# Reading a Nanobody Interface on the Toxin YoeB

The target is YoeB, a bacterial toxin from a toxin–antitoxin system that acts by cutting messenger RNA. The sequence used here comes from a candidate-phyla bacterium and may be one domain of the protein.

Target sequence: MINKIFTSPEVNKYLEKHNLIQYFKKSVQKLKNEQNTGLDFKKREPKSLNIWSFRITKKYRAWCKRENDILKIYLIDDHQ

The binder is a nanobody, a single antibody domain that reaches its target mainly through three loops, CDR1, CDR2 and CDR3.

Starting nanobody: EVQLVESGGGLVQAGGSLRLSCVASGINHQPDVRAWYRQPPGNERDWVATILGNLTYYADSVKGRFTVSRDNAKNTLYLQMNSLEPEDTATYYCWDYWHEIWGQGTLVTVSS

Predicted starting complex, target first:
């Protein structure tokens, strides 16, 4: 269960620049409610790095690390 | 089509250095999450290094000897390999986490 999300100023600026704030908030709310359908929330290889990703939109993903119920968002990128 | 092309491999003496490049084509956005893997002769692919934005991670066997960097203007990921050992002999592959594709690989041979 995810209860808390941290974002950096760089991530916040990216979300604002690309008009993603509302989509990001919706994805975060789904994660907090354990409603992961369509988010593709998964831990990436190698598992020891603790790198996770989830969809914001069909075009954008968030990349994060997980510590228990906390996600720390490191970057947003888009699919070409 | 999206394609990754590795280059910079070759024959080098133990203790030497090489810089590998991974150039992406068919991608208009700079990849912020990529990895280097290597496949020694007769073995499976082993993870070498990953870049996540400005963060870098390394396998224990290469820490302190290898450095990942990128040039966003050239859409290129680099692997600087120093203090090379014969055990570093392998085909080195670039992996893009977003598109889930491999490059063709570049062969590195380290002689004693």
């Amino acid at each position: 269960m995810i209860n808390k999300i941290f974002t950096s100023p760089e991530v916040n600026k990216y979300l604002e620049k690309h008009n993603l704030i509302q989509y990001f908030k919706k994805s975060v709310q789904k994660l907090k409610n354990e409603q992961n359908t369509g988010l593709d929330f998964k831990k990436r290889e190698p598992k020891s790095l603790n790198i996770w990703s989830f969809r914001i939109t069909k075009k954008y993903r968030a990349w994060c690390k997980r510590e228990n119920d906390i996600l720390k968002i490191y970057l947003i990128d888009d699919h070409q | 089509e999206v394609q990754l092309v590795e280059s910079g491999g070759g024959l080098v003496q133990a203790g030497g250095s090489l810089r590998l490049s991974c150039v992406a084509s068919g991608i208009n956005h700079q990849p912020d999450v990529r990895a280097w893997y290597r496949q020694p002769p007769g073995n499976e692919r082993d993870w070498v290094a990953t870049i996540l934005g400005n963060l870098t991670y390394y396998a224990d066997s290469v820490k302190g000897r290898f450095t990942v960097s990128r040039d966003n203007a050239k859409n290129t990921l680099y692997l600087q390999m120093n203090s090379l050992e014969p055990e570093d002999t392998a085909t080195y592959y670039c992996w893009d986490y977003w598109h889930e594709i491999w490059g063709q690989g570049t062969l590195v041979t380290v002689s004693s």

Residues are numbered sequentially along each chain, not by an antibody scheme. Structures and outcomes alike are computed, and no binding has been tested in the laboratory.

Now the site. The target offers a nonpolar and aromatic surface: Leu49 on a helix, with Ile51, Trp63, Tyr74 and Leu75 on strands. Charged and polar groups surround it, among them Lys42, Arg44 and Glu45 in a loop, Arg61, Lys65 and Asp77 on strands, and His79 and Gln80 in another loop. In the starting nanobody, CDR2 lies largely over the nonpolar part, while CDR3 reaches toward the polar groups.

Each variant below is made on the current lead, and its mutations are kept only if it is predicted to bind better. Try to answer each question before reading on.

## G26L with Y97L

Is binding gained or reduced with G26L in CDR1 and Y97L in CDR3, made together?

Result: Reduced, by a plain margin in the prediction. The current lead stays as it is. The binder's Gly26 has no lasting contact with the target, but Tyr97 lies against Arg44 and Trp63 and hydrogen-bonds through its side chain to the backbone of Glu45. Leucine cannot make that side-chain bond, which may be part of the cost. The model gives no dependable position for either new residue, and the pair cannot be separated here.

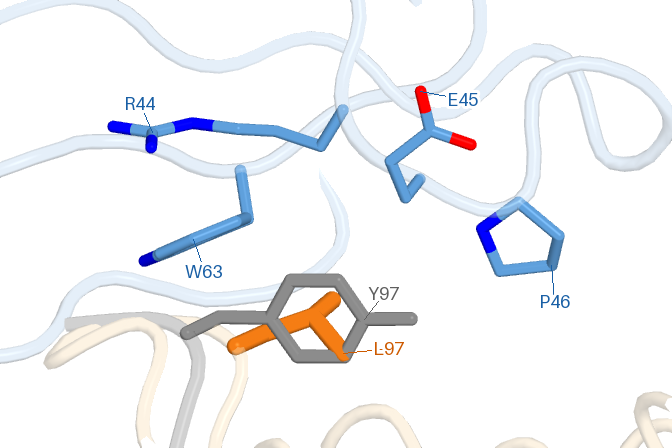
Close-up of Y97L, with the old side chain in gray, the new one in orange, and the target's Arg44, Glu45, Pro46 and Trp63 in blue. Throughout, dashed lines are the polar contacts of just the one model drawn; the text counts only contacts that most of the models share.

## G53D

Does G53D, in CDR2, compromise recognition of the target?

Result: Yes, recognition is predicted to be plainly compromised, and the mutation is dropped. The binder's Gly53 has only a marginal contact with the target's Leu75. Aspartate brings a negative charge to a nonpolar neighbor, a likely reason for the loss, though its modeled placement is too uncertain to show what it touches.

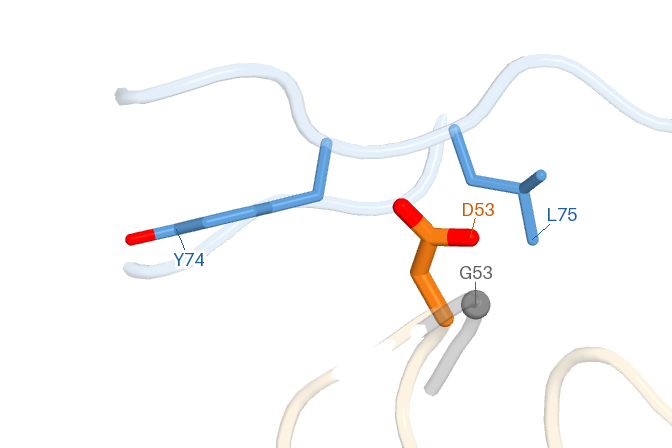
Close-up of G53D beside the target's Tyr74 and Leu75.

## Y57Q

Relative to the current lead, would Y57Q, in CDR2, be expected to raise or lower binding to the target?

Result: Lower it, most likely, and plainly so; the lead is unchanged. The binder's Tyr57 rests on Leu49 and Lys65 and also hydrogen-bonds to Lys65. Glutamine is polar but has no aromatic ring, so it probably covers Leu49 less well. Its own contacts can't be read with confidence.

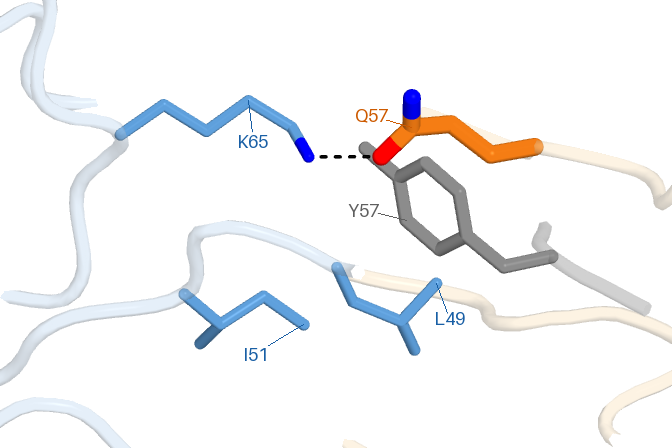
Close-up of Y57Q with the target's Leu49, Ile51 and Lys65.

## Y97F

Would Y97F, which removes a single hydroxyl group from CDR3, be a step backward for this binder?

Result: Yes, predicted binding worsens, and by a large margin. The tyrosine stays. Phenylalanine keeps the ring that could cover the target's Arg44 and Trp63, but it cannot make the side-chain hydrogen bond to Glu45's backbone. Since the hydroxyl is the only thing removed, that bond is the natural suspect, although the variant's own pose is not reliable.

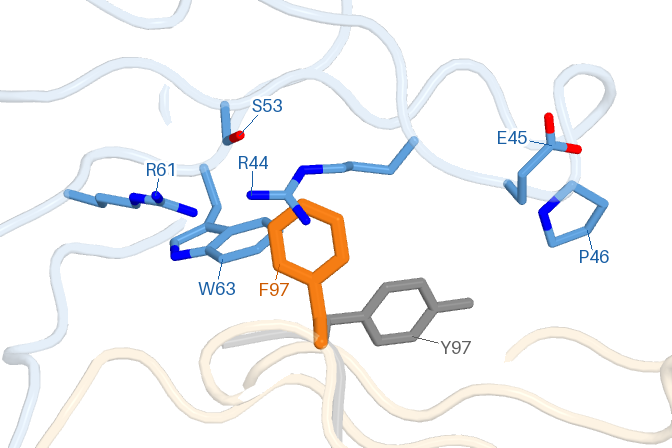
Close-up of Y97F, laid onto the earlier design's pose, with the target's Arg44, Glu45, Pro46, Ser53, Arg61 and Trp63.

## Y97E

Classify the effect of Y97E on binding to the target as increased, decreased, or unchanged.

Result: Decreased, with a large predicted drop, so the lead carries on without it. Glutamate might look suited to the target's Arg44, being of opposite charge. But it gives up the aromatic ring that lies against Trp63 as well as the tyrosine hydroxyl, and a charge probably doesn't make up for both. No trustworthy new contact appears in the model.

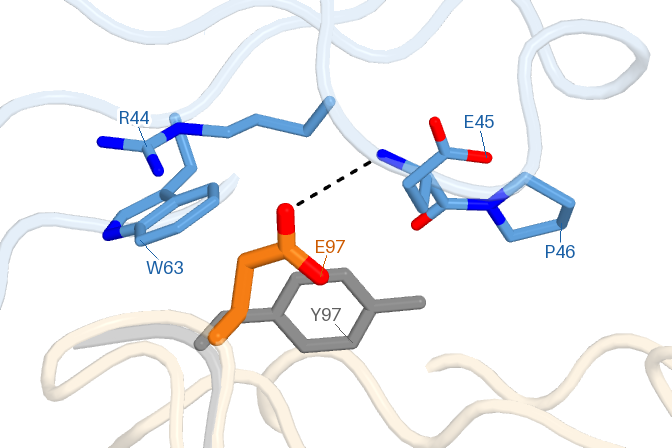
Close-up of Y97E with the target's Arg44, Glu45, Pro46 and Trp63.

## G26S

I'd welcome your opinion on whether G26S, in CDR1, pushes the affinity of the binder up or down.

Result: Neither direction, it seems; the predicted affinity is about the same, and the lead keeps its glycine. Neither the binder's Gly26 nor the serine has a lasting contact with the target. A small side chain that meets nothing would be expected to change little.

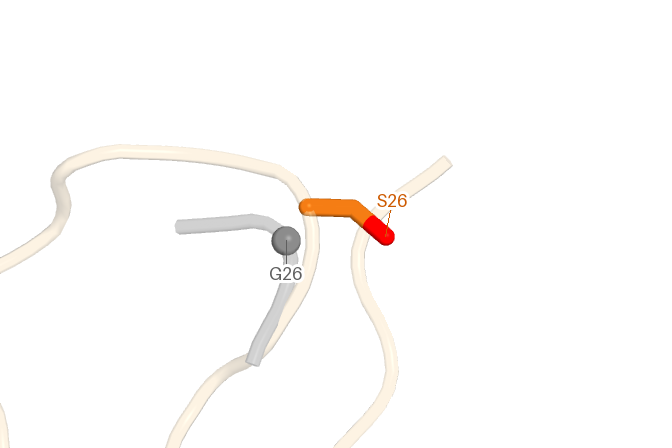
Close-up of G26S, where no target residue is close enough to be drawn.

## L55T

Is binding gained or reduced with L55T in CDR2?

Result: Neither; it's predicted to be essentially unchanged, and the leucine remains. The binder's Leu55 lies against the target's Tyr74, and threonine, smaller and more polar, loses that contact. The loss costs little in the prediction, which suggests that this contact contributes modestly.

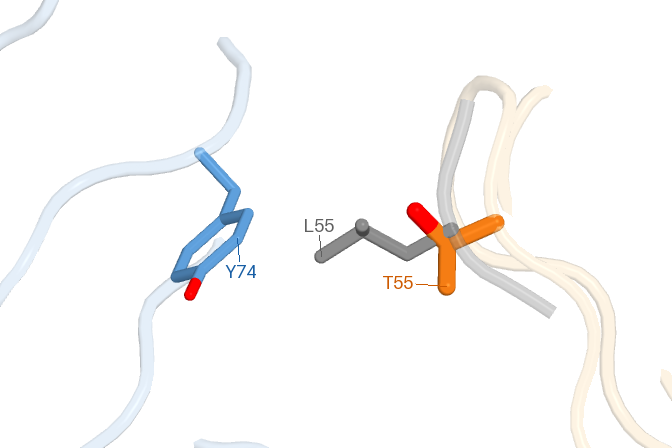
Close-up of L55T beside the target's Tyr74.

## L52I with Y57R

Does the pair L52I and Y57R, both in CDR2, compromise recognition of the target?

Result: Yes, recognition is predicted to be badly compromised, and neither mutation is kept. The binder's Leu52 sits against Ile51, Trp63 and Leu75, while Tyr57 serves Leu49 and Lys65. Arginine would bring a positive charge near the positively charged Lys65, a plausible source of trouble. Still, the two changes came together, and neither new residue is placed reliably.

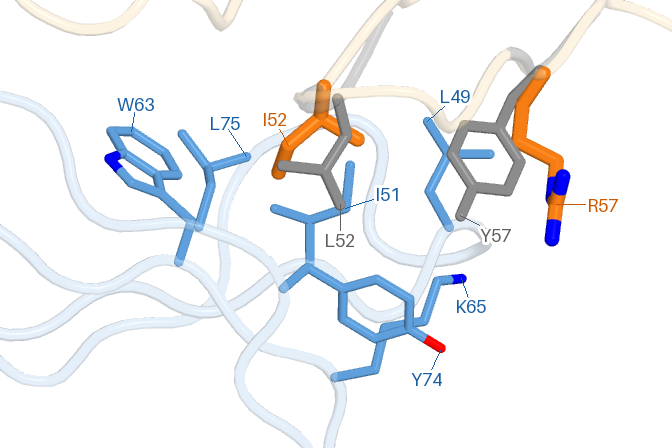
Close-up of L52I and Y57R, laid onto the earlier design's pose, with the target's Leu49, Ile51, Trp63, Lys65, Tyr74 and Leu75.

## L52D

Relative to the current lead, would L52D be expected to raise or lower binding to the target?

Result: Lower it, most likely, and by a large margin; the leucine stays. Here position 52 is changed alone. Its neighbors on the target, Ile51, Trp63 and Leu75, are largely nonpolar, so a negatively charged aspartate is probably a poor replacement. The model settles on no clear position for it.

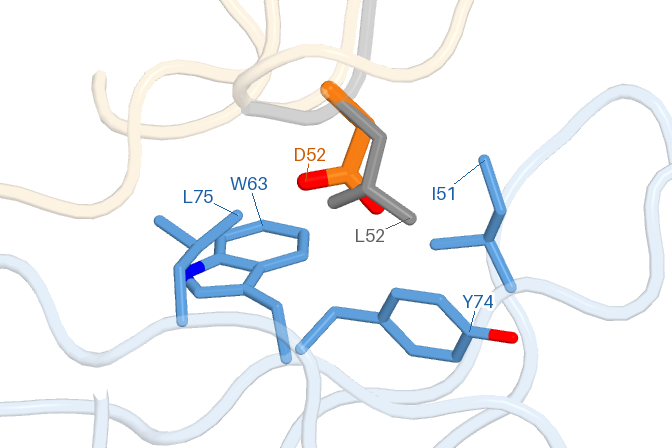
Close-up of L52D, laid onto the earlier design's pose, with the target's Ile51, Trp63, Tyr74 and Leu75.

## I27V

Would I27V, in CDR1, be a step backward for this binder?

Result: No, more like standing still: predicted binding is about the same, and the lead is not replaced. The binder's Ile27 only grazes the target's Gln80, and valine, slightly smaller, has no steady contact at all. Little was at stake, so little seems to be lost.

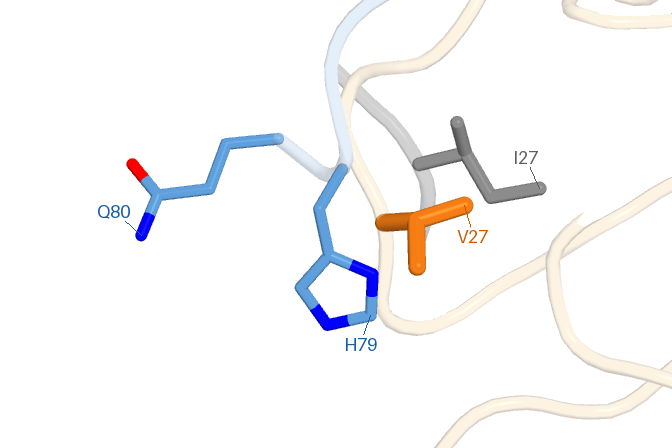
Close-up of I27V with the target's His79 and Gln80.

## T50M

Classify the effect of T50M, in CDR2, on binding to the target as increased, decreased, or unchanged.

Result: Unchanged, or nearly so, in the prediction; the threonine stays. The binder's Thr50 touches Leu49, whereas the longer methionine reaches Ile51 instead. Nearby, Tyr57 also gains contact with Ile51 but loses its hydrogen bond to Lys65. These gains and losses may roughly cancel.

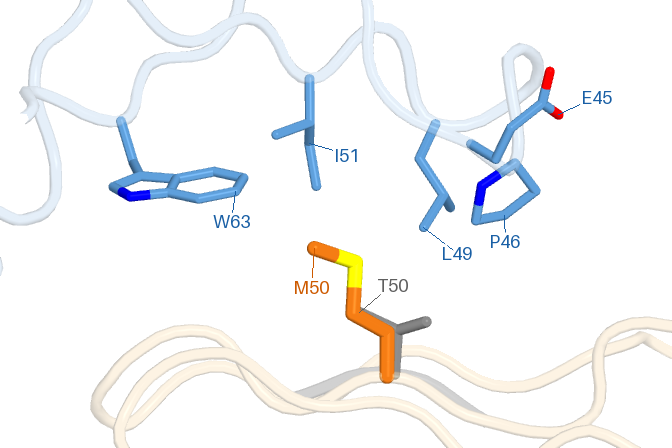
Close-up of T50M with the target's Glu45, Pro46, Leu49, Ile51 and Trp63.

## I27L with W98S

I'd welcome your opinion on whether I27L in CDR1 and W98S in CDR3, made together, push the affinity of the binder up or down.

Result: Up, and by a large margin in the prediction. Both mutations are carried forward in a new current lead. The binder's Trp98 spreads over Lys59, Tyr60, Arg61, Trp63, Asp77, Asp78 and His79, and hydrogen-bonds to His79. Ser98 gives up that broad contact for a backbone hydrogen bond to Arg61 and a side-chain one to Asp77. A small polar residue may suit these charged neighbors better than a bulky ring. Residue 27 grazes Gln80 both before and after, but no variant isolates either mutation, so the credit stays shared.

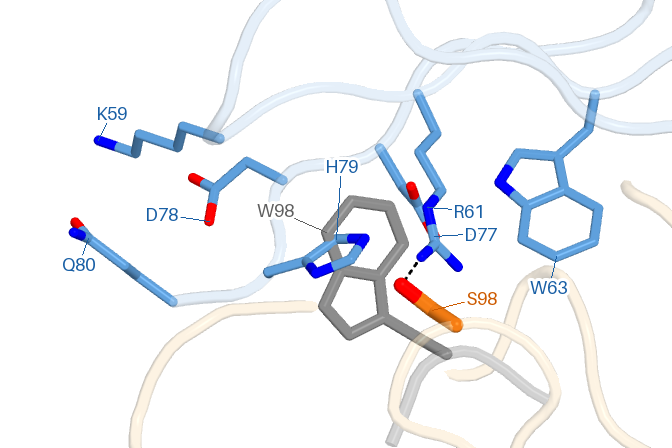
Close-up of W98S with the target's Lys59, Arg61, Trp63, Asp77, Asp78, His79 and Gln80.

## L52R with S98A

Is binding gained or reduced when L52R and S98A are added to the new lead?

Result: Reduced, and heavily, in the prediction; both are discarded. The binder's Leu52 now lies against Ile51, Tyr74 and Leu75, and Ser98 bonds to Arg61 and Asp77. Arginine puts a charge among mostly nonpolar neighbors, and alanine has no hydroxyl to bond with Asp77. Either could hurt, but the pair doesn't say which does, and the new contacts are unclear.

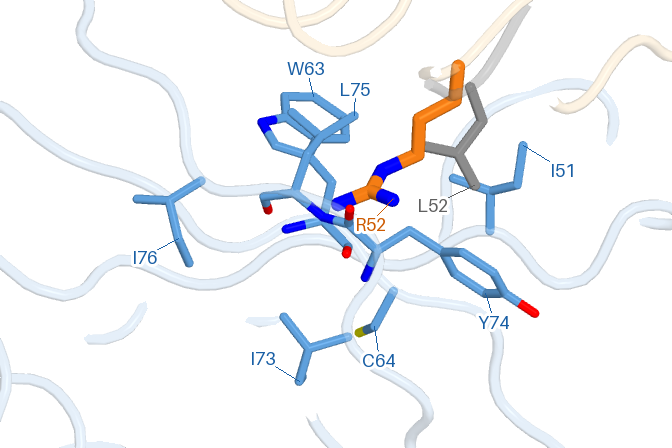
Close-up of L52R, laid onto the earlier design's pose, with the target's Ile51, Trp63, Cys64, Ile73, Tyr74, Leu75 and Ile76.

## L55R

Does L55R, in CDR2, compromise recognition of the target?

Result: Yes, recognition is predicted to be plainly compromised, so the leucine is retained. Yet the arginine still lies against the target's Tyr74, as the leucine did. Around it, the binder's Leu52 gains Trp63 but loses Tyr74, and Val33 loses Leu75. These shifts are mixed, and the contacts alone don't explain the result.

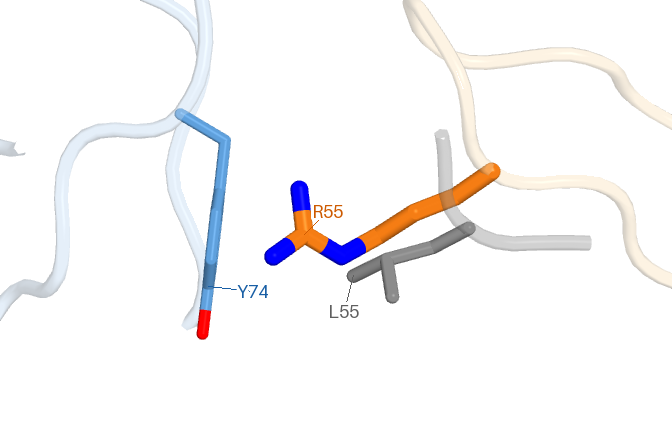
Close-up of L55R beside the target's Tyr74.

## D32Y

Relative to the current lead, would D32Y, in CDR1, be expected to raise or lower binding to the target?

Result: Raise it, most likely, by a plain margin. The mutation joins I27L and W98S in the new current lead. Both the old aspartate and the new tyrosine touch the target's Leu75, so the partner is the same and only the chemistry differs. A large aromatic ring probably suits a leucine better than a negative charge does.

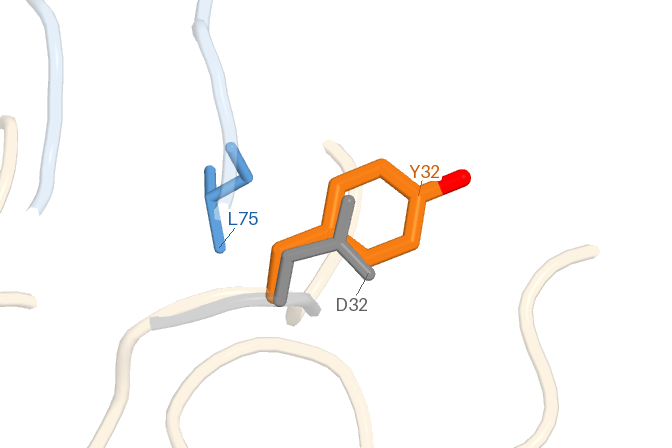
Close-up of D32Y beside the target's Leu75.

## L52V with Y57R

Would L52V and Y57R, made together in CDR2, be a step backward for this binder?

Result: Yes, predicted binding worsens by a large margin, and the lead stands. The binder's Leu52 now touches Ile51, Lys65, Tyr74 and Leu75, and Tyr57 keeps its contacts with Leu49 and Lys65. Valine is nonpolar but smaller than leucine, and arginine shares Lys65's positive charge; either might contribute. The model places neither reliably, and their effects cannot be told apart.

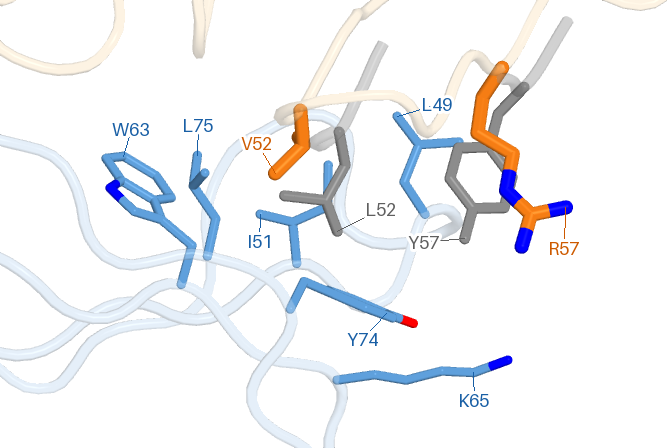
Close-up of L52V and Y57R with the target's Leu49, Ile51, Trp63, Lys65, Tyr74 and Leu75.

## L52I with S98D

Classify the effect of L52I in CDR2 with S98D in CDR3 on binding to the target as increased, decreased, or unchanged.

Result: Decreased, with a large predicted loss; neither is kept. In the lead, Ser98 bonds through its backbone to Arg61 and His79 and through its side chain to Asp77. Aspartate would set a second negative charge near Asp77, a likely source of repulsion. Isoleucine at 52 changes at the same time, however, so the blame can't be assigned.

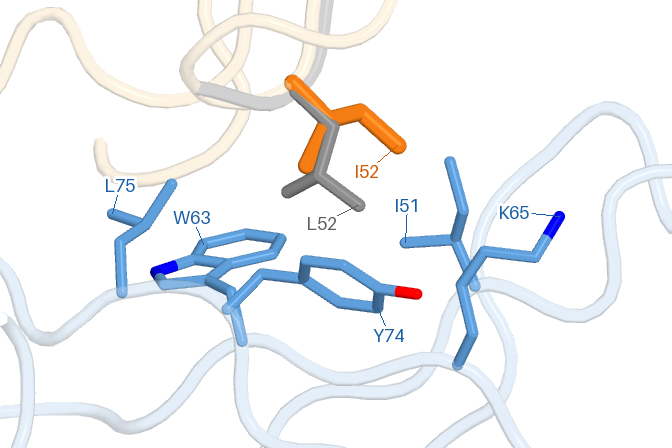
Close-up of L52I, laid onto the earlier design's pose, with the target's Ile51, Trp63, Lys65, Tyr74 and Leu75.

## Y97K

I'd welcome your opinion on whether Y97K, in CDR3, pushes the affinity of the binder up or down.

Result: Down, and far down, by the prediction; the tyrosine stays once more. In this lead, Tyr97 still lies against Arg44 and Trp63 and hydrogen-bonds to Glu45's backbone. Lysine loses the ring and brings a positive charge toward the positively charged Arg44, which probably disfavors it. Its modeled position is not dependable.

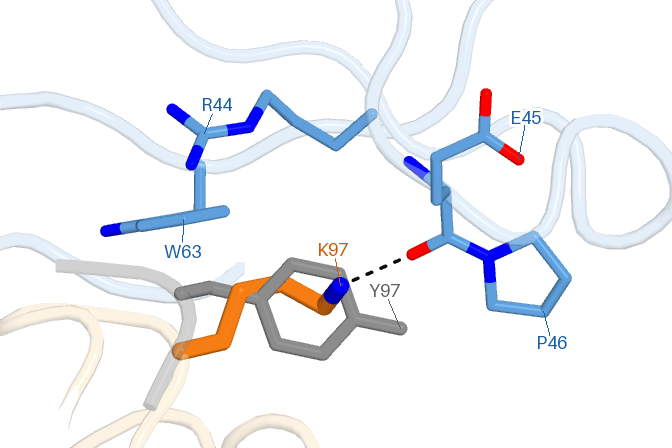
Close-up of Y97K with the target's Arg44, Glu45, Pro46 and Trp63.

## G53V

Is binding gained or reduced with G53V in CDR2?

Result: Gained, by a plain margin in the prediction, and the mutation is carried forward. The binder's Gly53 barely meets Leu75, while Val53 makes firm contact with both Tyr74 and Leu75. Leu52 gives up its own contact with Leu75. A nonpolar side chain is a sensible match for this part of the target, and the gain seems to outweigh the loss.

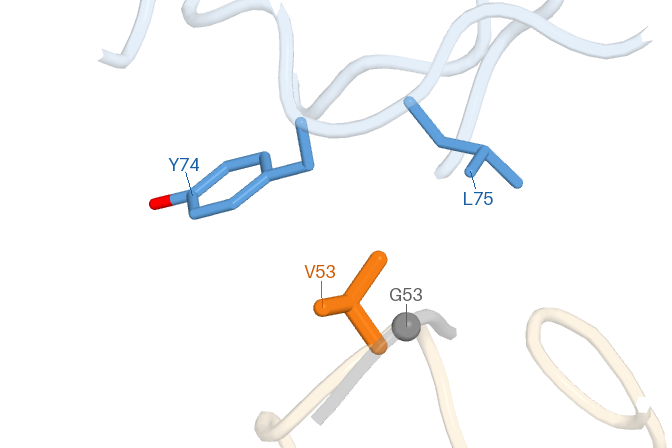
Close-up of G53V with the target's Tyr74 and Leu75.

## The overall best design

The last lead is the overall best, predicted to bind far better than the starting nanobody. It carries I27L, D32Y, G53V and W98S.

Final nanobody: EVQLVESGGGLVQAGGSLRLSCVASGLNHQPYVRAWYRQPPGNERDWVATILVNLTYYADSVKGRFTVSRDNAKNTLYLQMNSLEPEDTATYYCWDYSHEIWGQGTLVTVSS

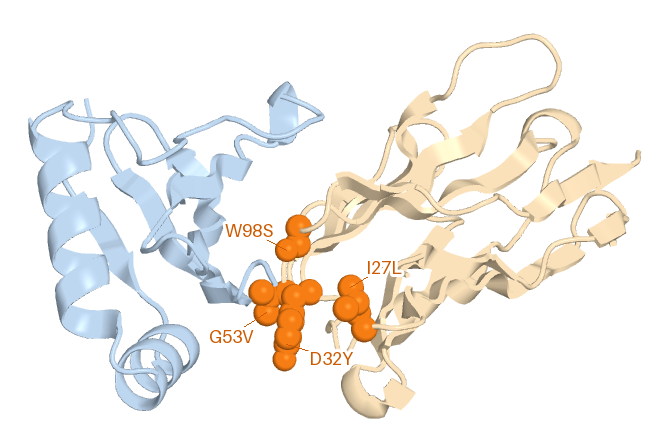
The whole final complex, with the target in pale blue, the binder in pale orange, and the side chains that differ from the start as orange spheres.

## What this target wants from a binder

The predictions favor a nonpolar CDR2 over the target's Ile51, Tyr74 and Leu75. At binder position 52, leucine is the best residue tried: aspartate alone is heavily disfavored, while isoleucine, valine and arginine fail only in company with other mutations. At 53, valine is favored over glycine, and aspartate is disfavored. Position 55 tolerates threonine but not arginine, and position 50 accepts threonine or methionine about equally.

They also favor tyrosine at two anchor positions. At 97, phenylalanine, glutamate and lysine each bring a large predicted loss, and leucine fails alongside G26L. Ring and hydroxyl together appear to matter, facing Trp63, Arg44 and the backbone of Glu45. At 57, tyrosine covers Leu49 and bonds to Lys65; glutamine is worse, and arginine looks poor, though it was tried only with changes at 52.

At 98, a small residue able to hydrogen-bond near Arg61 and Asp77 looks better than a broad tryptophan, with the doubt that I27L arrived alongside it. Alanine and aspartate there were tried only with changes at 52. At 32, tyrosine is favored over aspartate against Leu75.

Some positions call for less attention. G26S and I27V change almost nothing. Others are known only by their contacts: the binder's Glu100 forms a salt bridge with Lys42 and Arg44, Val33 touches Trp63, and Trp47 covers Pro46 and Leu49. None of these was varied, so keeping them is a cautious choice, not a tested one.

What to avoid, then, is charge placed against the nonpolar surface, and any trade of Tyr97 for a residue that lacks its ring or its hydroxyl. A broad contact is also no guarantee of a better prediction, as the exchange of Trp98 for serine, made together with I27L, suggests.